# Side-chain replacements in a minibinder against a HigA family antidote protein

The target was a HigA family addiction module antidote protein from Chitinophagaceae.

Target sequence: MKTANDITPTHIFHPGVVLGEEIEYRKLTRRSVAKDMGISATVLSEIISGRRNITTATAIKIESALGINALFFLNMQVRYEYYKAKEQMKKTAA

Starting binder sequence: SRIERRKRRILRVIKEFLKELDLPGGEFGEIALRQVRRFIESSPKEIPPEEVAAYFKELIELFFDQQPPEETEDLRDRFEESFPEFLRELEEQ

All structures and binding effects described here were computed, and none has been tested experimentally.

## 1. L59P

Leu59, in the binder's third helix, rested against target Phe13. Its replacement with proline was predicted to be deleterious, and the starting design remained the current lead. The variant could not be placed reliably on the target, probably because proline lacks the backbone NH that a helix needs for hydrogen bonding.

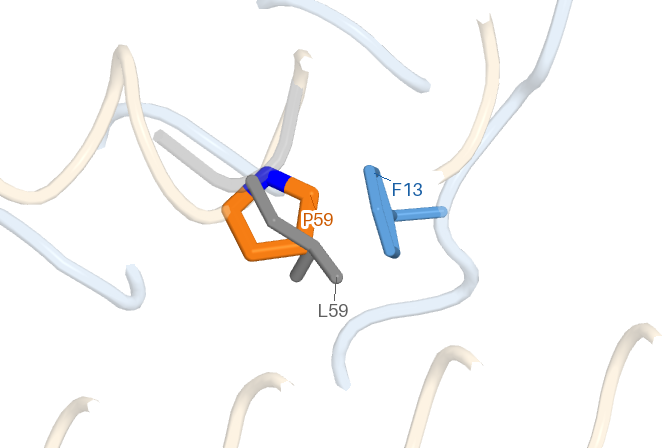
L59P overlaid on the earlier design's pose near target Phe13, with the old side chain gray, the new one orange and target residues blue. Each close-up shows one of several predicted models, with close polar atoms joined by dashes; the text goes by what most predictions agree on, which may be fewer bonds.

## 2. L59G

The same leucine, lying against target Phe13, was next changed to glycine. Predicted binding improved, and this variant became the current lead. Gly59 only grazed Phe13, while binder Tyr55 gained a contact with target Ile12. Removing bulk without proline's backbone constraint may have let the helix settle better against this loop.

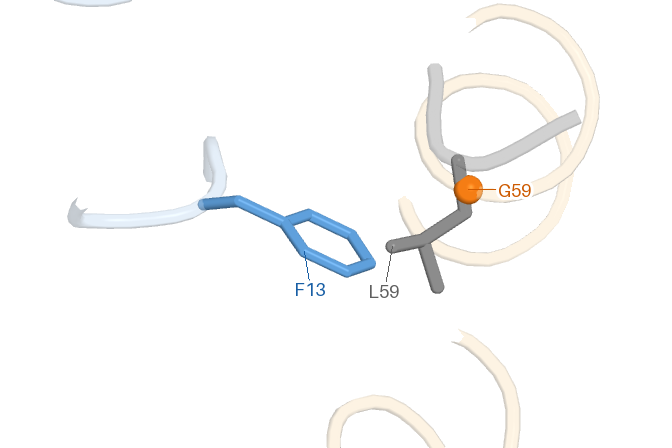
L59G beside target Phe13.

## 3. K57M

Binder Lys57, in helix 3, contacted target Ala4. Methionine there reduced predicted binding and was not kept. The Ala4 contact survived and binder Glu58 reached target Ile12, but binder Glu50 no longer packed against target Lys2. An uncharged side chain may have suited this edge of the interface less well.

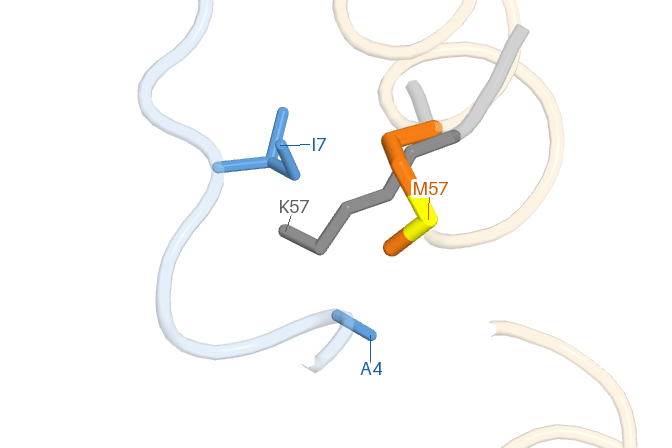
K57M with target Ala4 and Ile7.

## 4. E50R+F83Y

Binder Glu50, in helix 3, formed a salt bridge with target Lys2 and touched Ile7, while binder Phe83, in helix 4, covered target Thr3, Ala4 and Ile7. The pair of replacements was predicted to be strongly deleterious and was discarded. No dependable model of the complex emerged. Repulsion between the new arginine and Lys2, or a poorly accommodated tyrosine hydroxyl, could each have contributed.

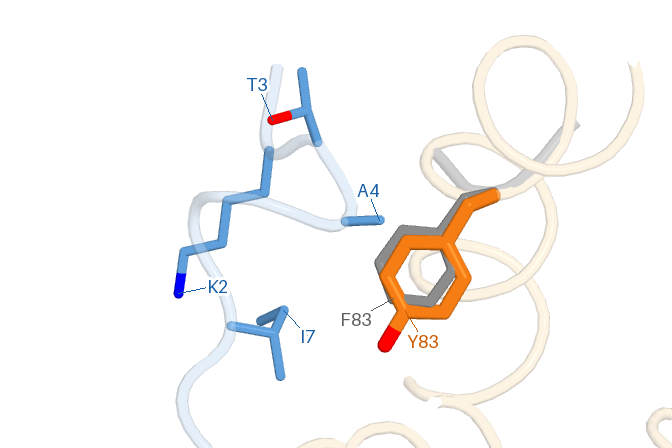
F83Y overlaid on the earlier design's pose, with target Lys2, Thr3, Ala4 and Ile7.

## 5. Q66A

Binder Gln66, in helix 3, lay against target Phe72. Alanine was predicted to be beneficial and entered the current lead. Ala66 touched target Leu71 and Phe72 and made a backbone hydrogen bond to Asn69, suggesting that the shorter side chain allowed a closer approach. Elsewhere, binder Ala54 met target Ile7 and binder Lys57 bonded to the backbone of target Ala4, although binder Asp65 lost its salt bridge to target Arg79.

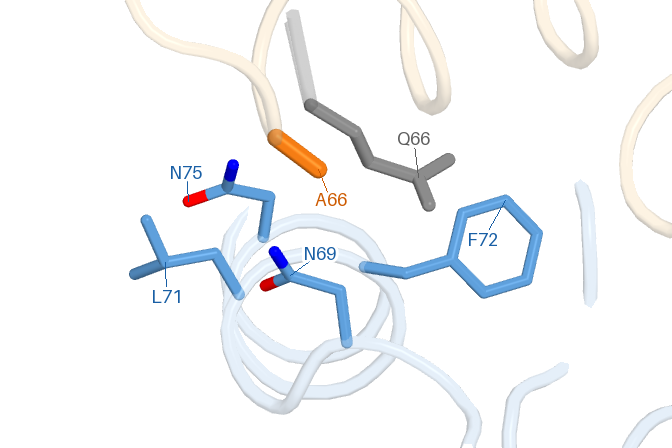
Q66A with target Asn69, Leu71, Phe72 and Asn75.

## 6. A54Y

Binder Ala54, in helix 3, sat against target Ile7 and Pro9. With tyrosine in its place, predicted binding was reduced, so alanine stayed. The ring hardly engaged either residue, and binder Glu50 lost both its salt bridge to target Lys2 and its Ile7 contact. Tyrosine was probably too large and displaced the target's N-terminal segment.

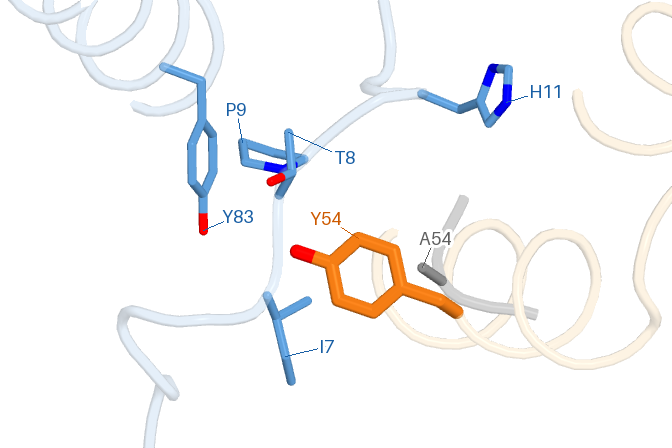
A54Y with target Ile7, Thr8, Pro9 and His11.

## 7. Q35M

In helix 2, binder Gln35 touched target Phe13 and Val18 and hydrogen-bonded to Glu21. Methionine was predicted to be strongly deleterious and was rejected. It retained only the Val18 contact, and Phe13 exchanged binder Glu58 and Leu62 for Arg38 and Phe39 as neighbors. Losing the polar link to Glu21 may have shifted the packing around that ring.

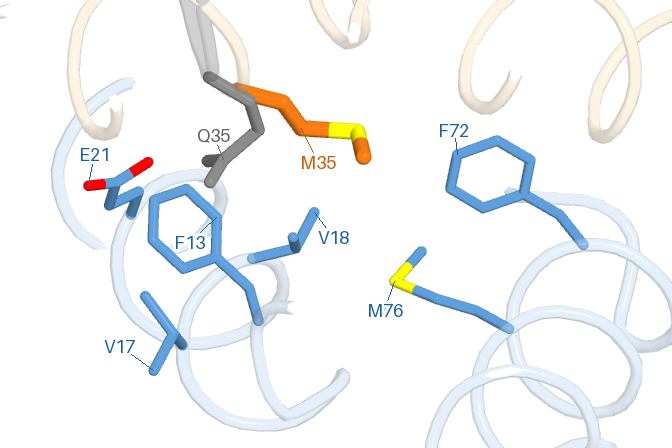
Q35M with target Phe13, Val18, Glu21 and Phe72.

## 8. Q35S

Serine was then tried in place of binder Gln35, the partner of target Phe13, Val18 and Glu21. Predicted binding was reduced, though less than with methionine, and the current lead stood. Ser35 reached only Phe13. Together, the two rounds suggested that this site needed both glutamine's length and its hydrogen-bonding amide.

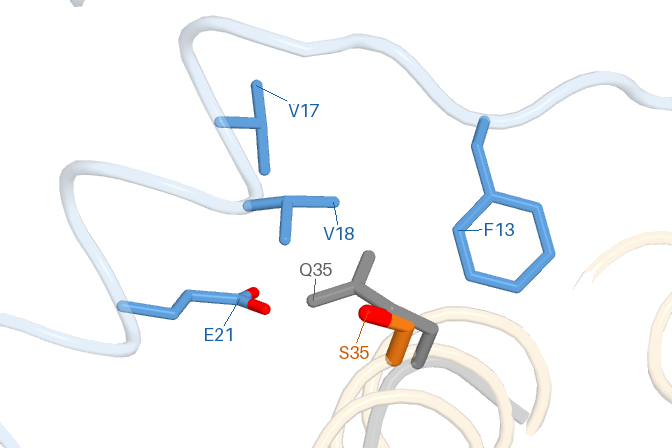
Q35S with target Phe13, Val17, Val18 and Glu21.

## 9. E27L+Y55R

Binder Glu27, in helix 2, paired with target Arg26, and binder Tyr55, in helix 3, lay across target His11, Ile12 and Phe13. The double replacement greatly reduced predicted binding and was dropped. The model gave no trustworthy binding arrangement. A salt bridge and an aromatic surface had been removed together, so their contributions could not be separated.

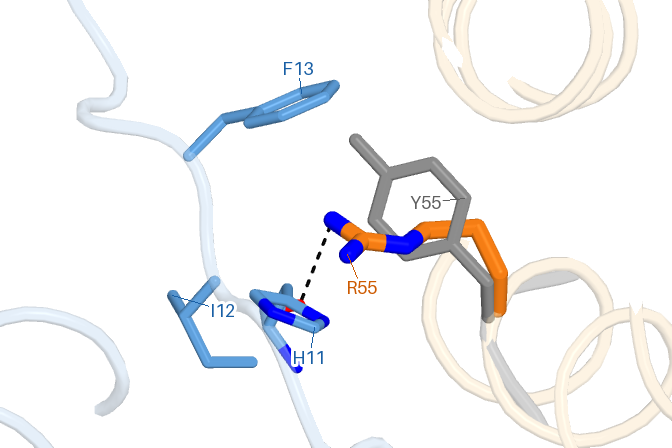
Y55R with target His11, Ile12 and Phe13.

## 10. R34P

Binder Arg34, in helix 2, made a salt bridge to target Glu22 and leaned on Tyr25. Proline was predicted to be highly deleterious, leaving the current lead in place. The variant's position on the target was uncertain. Proline eliminated the positive charge and probably also distorted the helix.

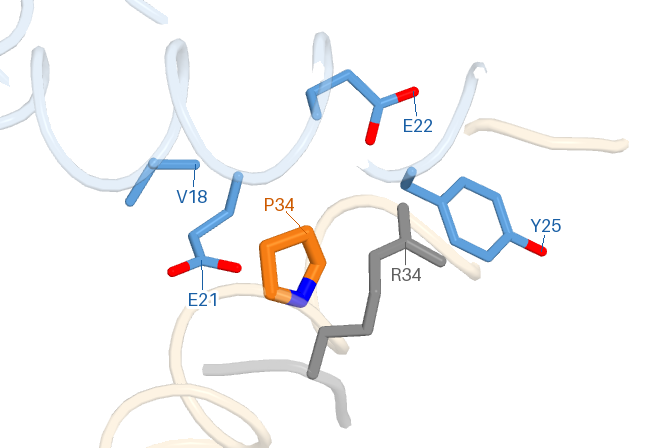
R34P with target Val18, Glu21, Glu22 and Tyr25.

## 11. Y55F

This round removed only the hydroxyl of binder Tyr55, whose side chain covered target His11, Ile12 and Phe13. Predicted binding was essentially unchanged, and tyrosine was retained. Phenylalanine preserved these contacts, implying that the ring mattered more than the hydroxyl.

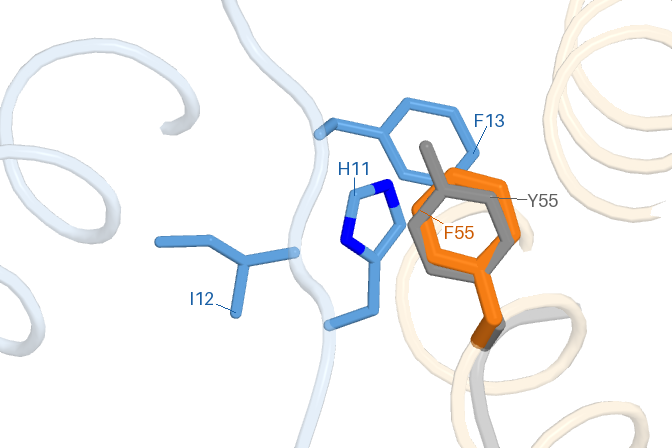
Y55F with target His11, Ile12 and Phe13.

## 12. Y55H

Histidine next replaced binder Tyr55 on the same stretch of target, His11 to Phe13. Predicted binding was sharply reduced, and the replacement was set aside. His55 touched target Pro9 and His11 and bonded to the His11 backbone, but left Ile12 and Phe13. The links from binder Glu27 to target Arg26 and from binder Gln35 to target Glu21 also disappeared. A smaller, more polar ring apparently could not stand in for a broad hydrophobic one.

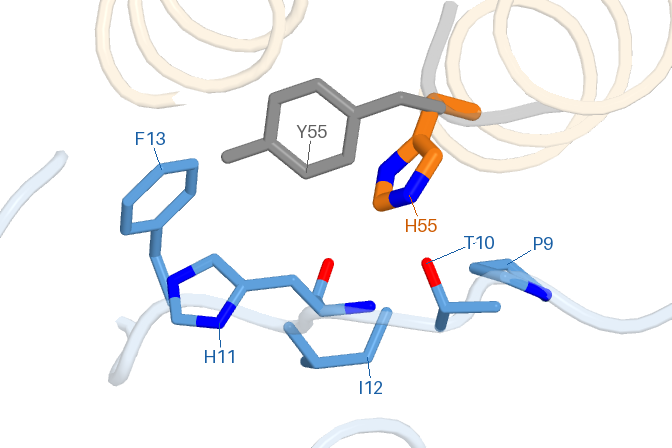
Y55H with target Pro9, His11, Ile12 and Phe13.

## 13. F28E

Binder Phe28, in helix 2, nestled against target Ile68 and Phe72. Glutamate was predicted to be beneficial and was carried forward in the current lead. Glu28 touched target Asn69 and Phe72 and hydrogen-bonded to the Asn69 backbone, while binder Ile31 took up Ile68 and binder Ala32 reached target Phe13. The carboxylate probably satisfied a backbone NH that phenylalanine could not, with neighbors supplying the hydrophobic contact.

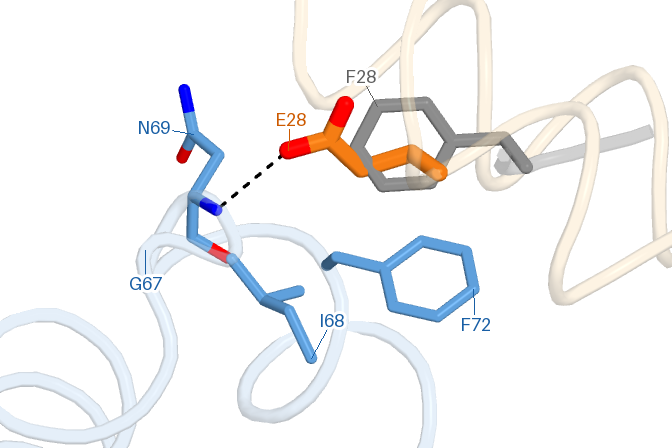
F28E with target Gly67, Ile68, Asn69 and Phe72.

## 14. R34N+A66G

Binder Arg34 engaged target Glu22 and Tyr25, while binder Ala66 touched target Asn69 and Phe72 and bonded to Asn69 through its backbone. Changing both was predicted to be strongly deleterious, and neither replacement was kept. Asn34 lacked the salt bridge and scarcely reached Tyr25. Gly66 kept the hydrogen bond but lost its packing, and binder Asp65 parted from target Arg79. Either replacement could have been responsible.

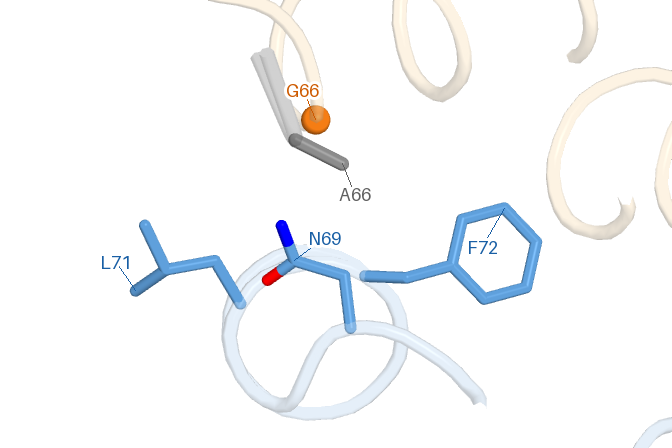
A66G with target Asn69, Leu71 and Phe72.

## 15. E58R

Binder Glu58, in helix 3, touched target Phe13 and formed a salt bridge with Arg79. Reversing its charge reduced predicted binding, so glutamate remained. Arg58 merely brushed target Ile7, and binder Leu62 lost contact with Arg79. Repulsion from Arg79 probably turned the new side chain away.

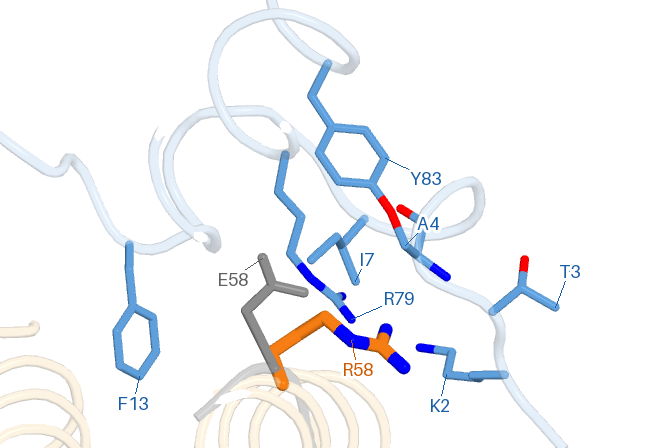
E58R with target Ile7, Phe13, Arg79 and Tyr83.

## 16. D65T

Binder Asp65, further along helix 3, also paired with target Arg79. Threonine was predicted to be neutral and was not adopted. Thr65 instead packed against target Asn75 and hydrogen-bonded to it, which may have offset the lost salt bridge.

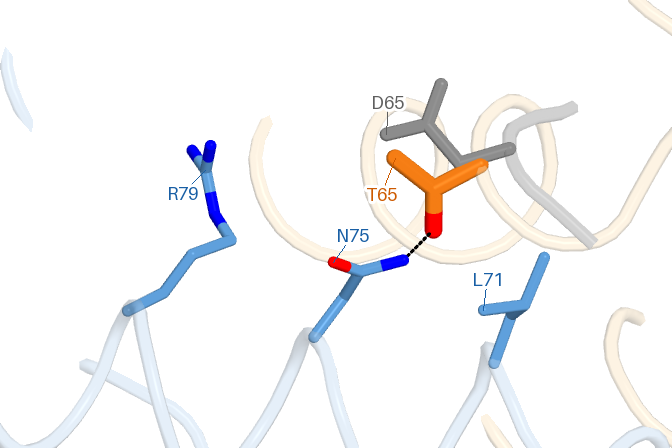
D65T with target Leu71, Asn75 and Arg79.

## 17. E51W+E61M

In helix 3, binder Glu51 hydrogen-bonded to target Thr10, and binder Glu61 made a salt bridge with target Arg79. Replacing both left predicted binding about unchanged, and the current lead was kept. Trp51 rested on Thr10, whereas Met61 found no stable partner and binder Asp65 also let go of Arg79. Added packing between binder Glu58 and Arg79, and new bonds from binder Lys57 to the backbone of target Ala4 and Ile7, may have compensated.

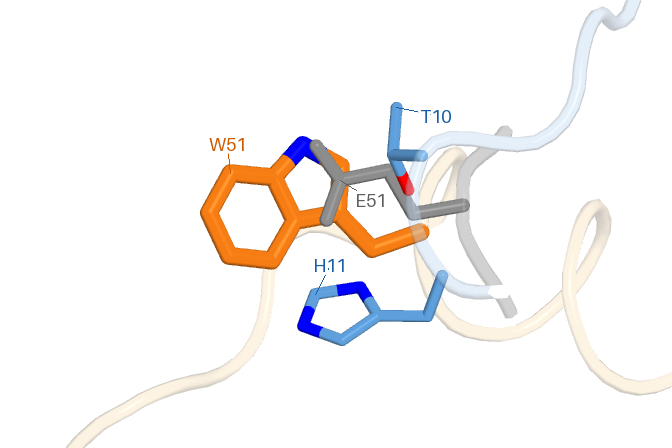
E51W with target Thr10 and His11.

## 18. R6Y+A54G

Binder Arg6, in helix 1, had no persistent contact with the target, while binder Ala54 touched target Pro9. Together, the replacements were predicted to be beneficial, and both entered the current lead. Tyr6 likewise made no lasting contact, and Gly54 only skimmed target Ile7, but binder Glu58 gained Pro9 and binder Leu87 regained target Lys2. A closer fit at position 54 would agree with the tyrosine result there, although neither replacement was tested alone.

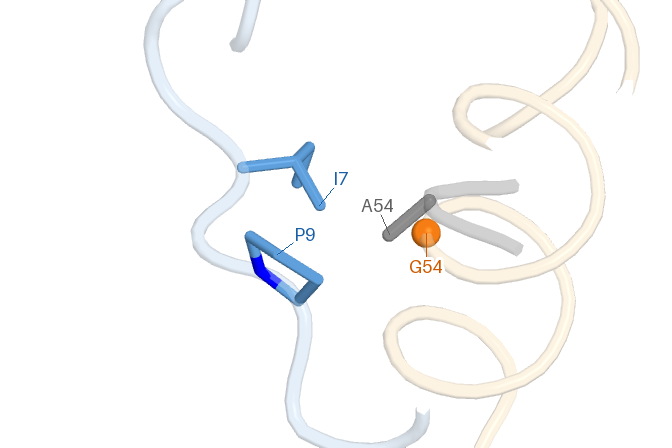
A54G with target Ile7 and Pro9.

## The resulting design and the target's preferences

The best design carried R6Y+F28E+A54G+L59G+Q66A. Its predicted binding was greatly improved over the start, and its interface was modeled with confidence.

Final binder sequence: SRIERYKRRILRVIKEFLKELDLPGGEEGEIALRQVRRFIESSPKEIPPEEVAGYFKEGIELFFDAQPPEETEDLRDRFEESFPEFLRELEEQ

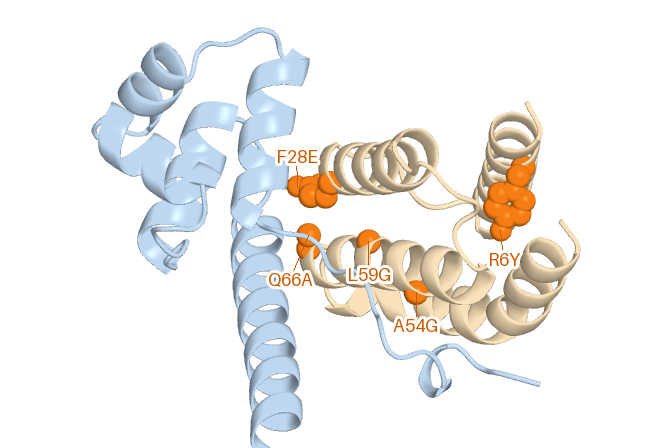
The final complex, with the target pale blue, the binder pale orange and side chains that differ from the start shown as orange spheres.

The predictions favored a binder whose second and third helices fitted closely around target Phe13 and Phe72. Binder position 55 needed a large hydrophobic ring, tyrosine or phenylalanine, against the target's His11 to Phe13 loop. Small residues suited the surrounding close approaches: glycine at binder position 59, alanine at 66, and alanine or possibly glycine at 54. Binder Ile31 and Leu62 supplied further hydrophobic packing but were never varied.

The favored polar residues each had a specific partner. Binder Glu28 met the backbone of target Asn69, binder Gln35 reached target Glu21, and binder Glu58 paired with target Arg79. Lysine was preferred to methionine at binder position 57, and the additional acids at 61 and 65 appeared replaceable. Binder Glu27, Arg34 and Glu50 complemented target Arg26, Glu22 and Lys2, and binder Phe83 covered the target's N-terminal segment, though the evidence for these came only from paired replacements or proline.

The predictions disfavored proline within the contacting helices, bulk at binder position 54, histidine at 55, a positive charge at 58, and side chains at 35 unable to hydrogen-bond to target Glu21.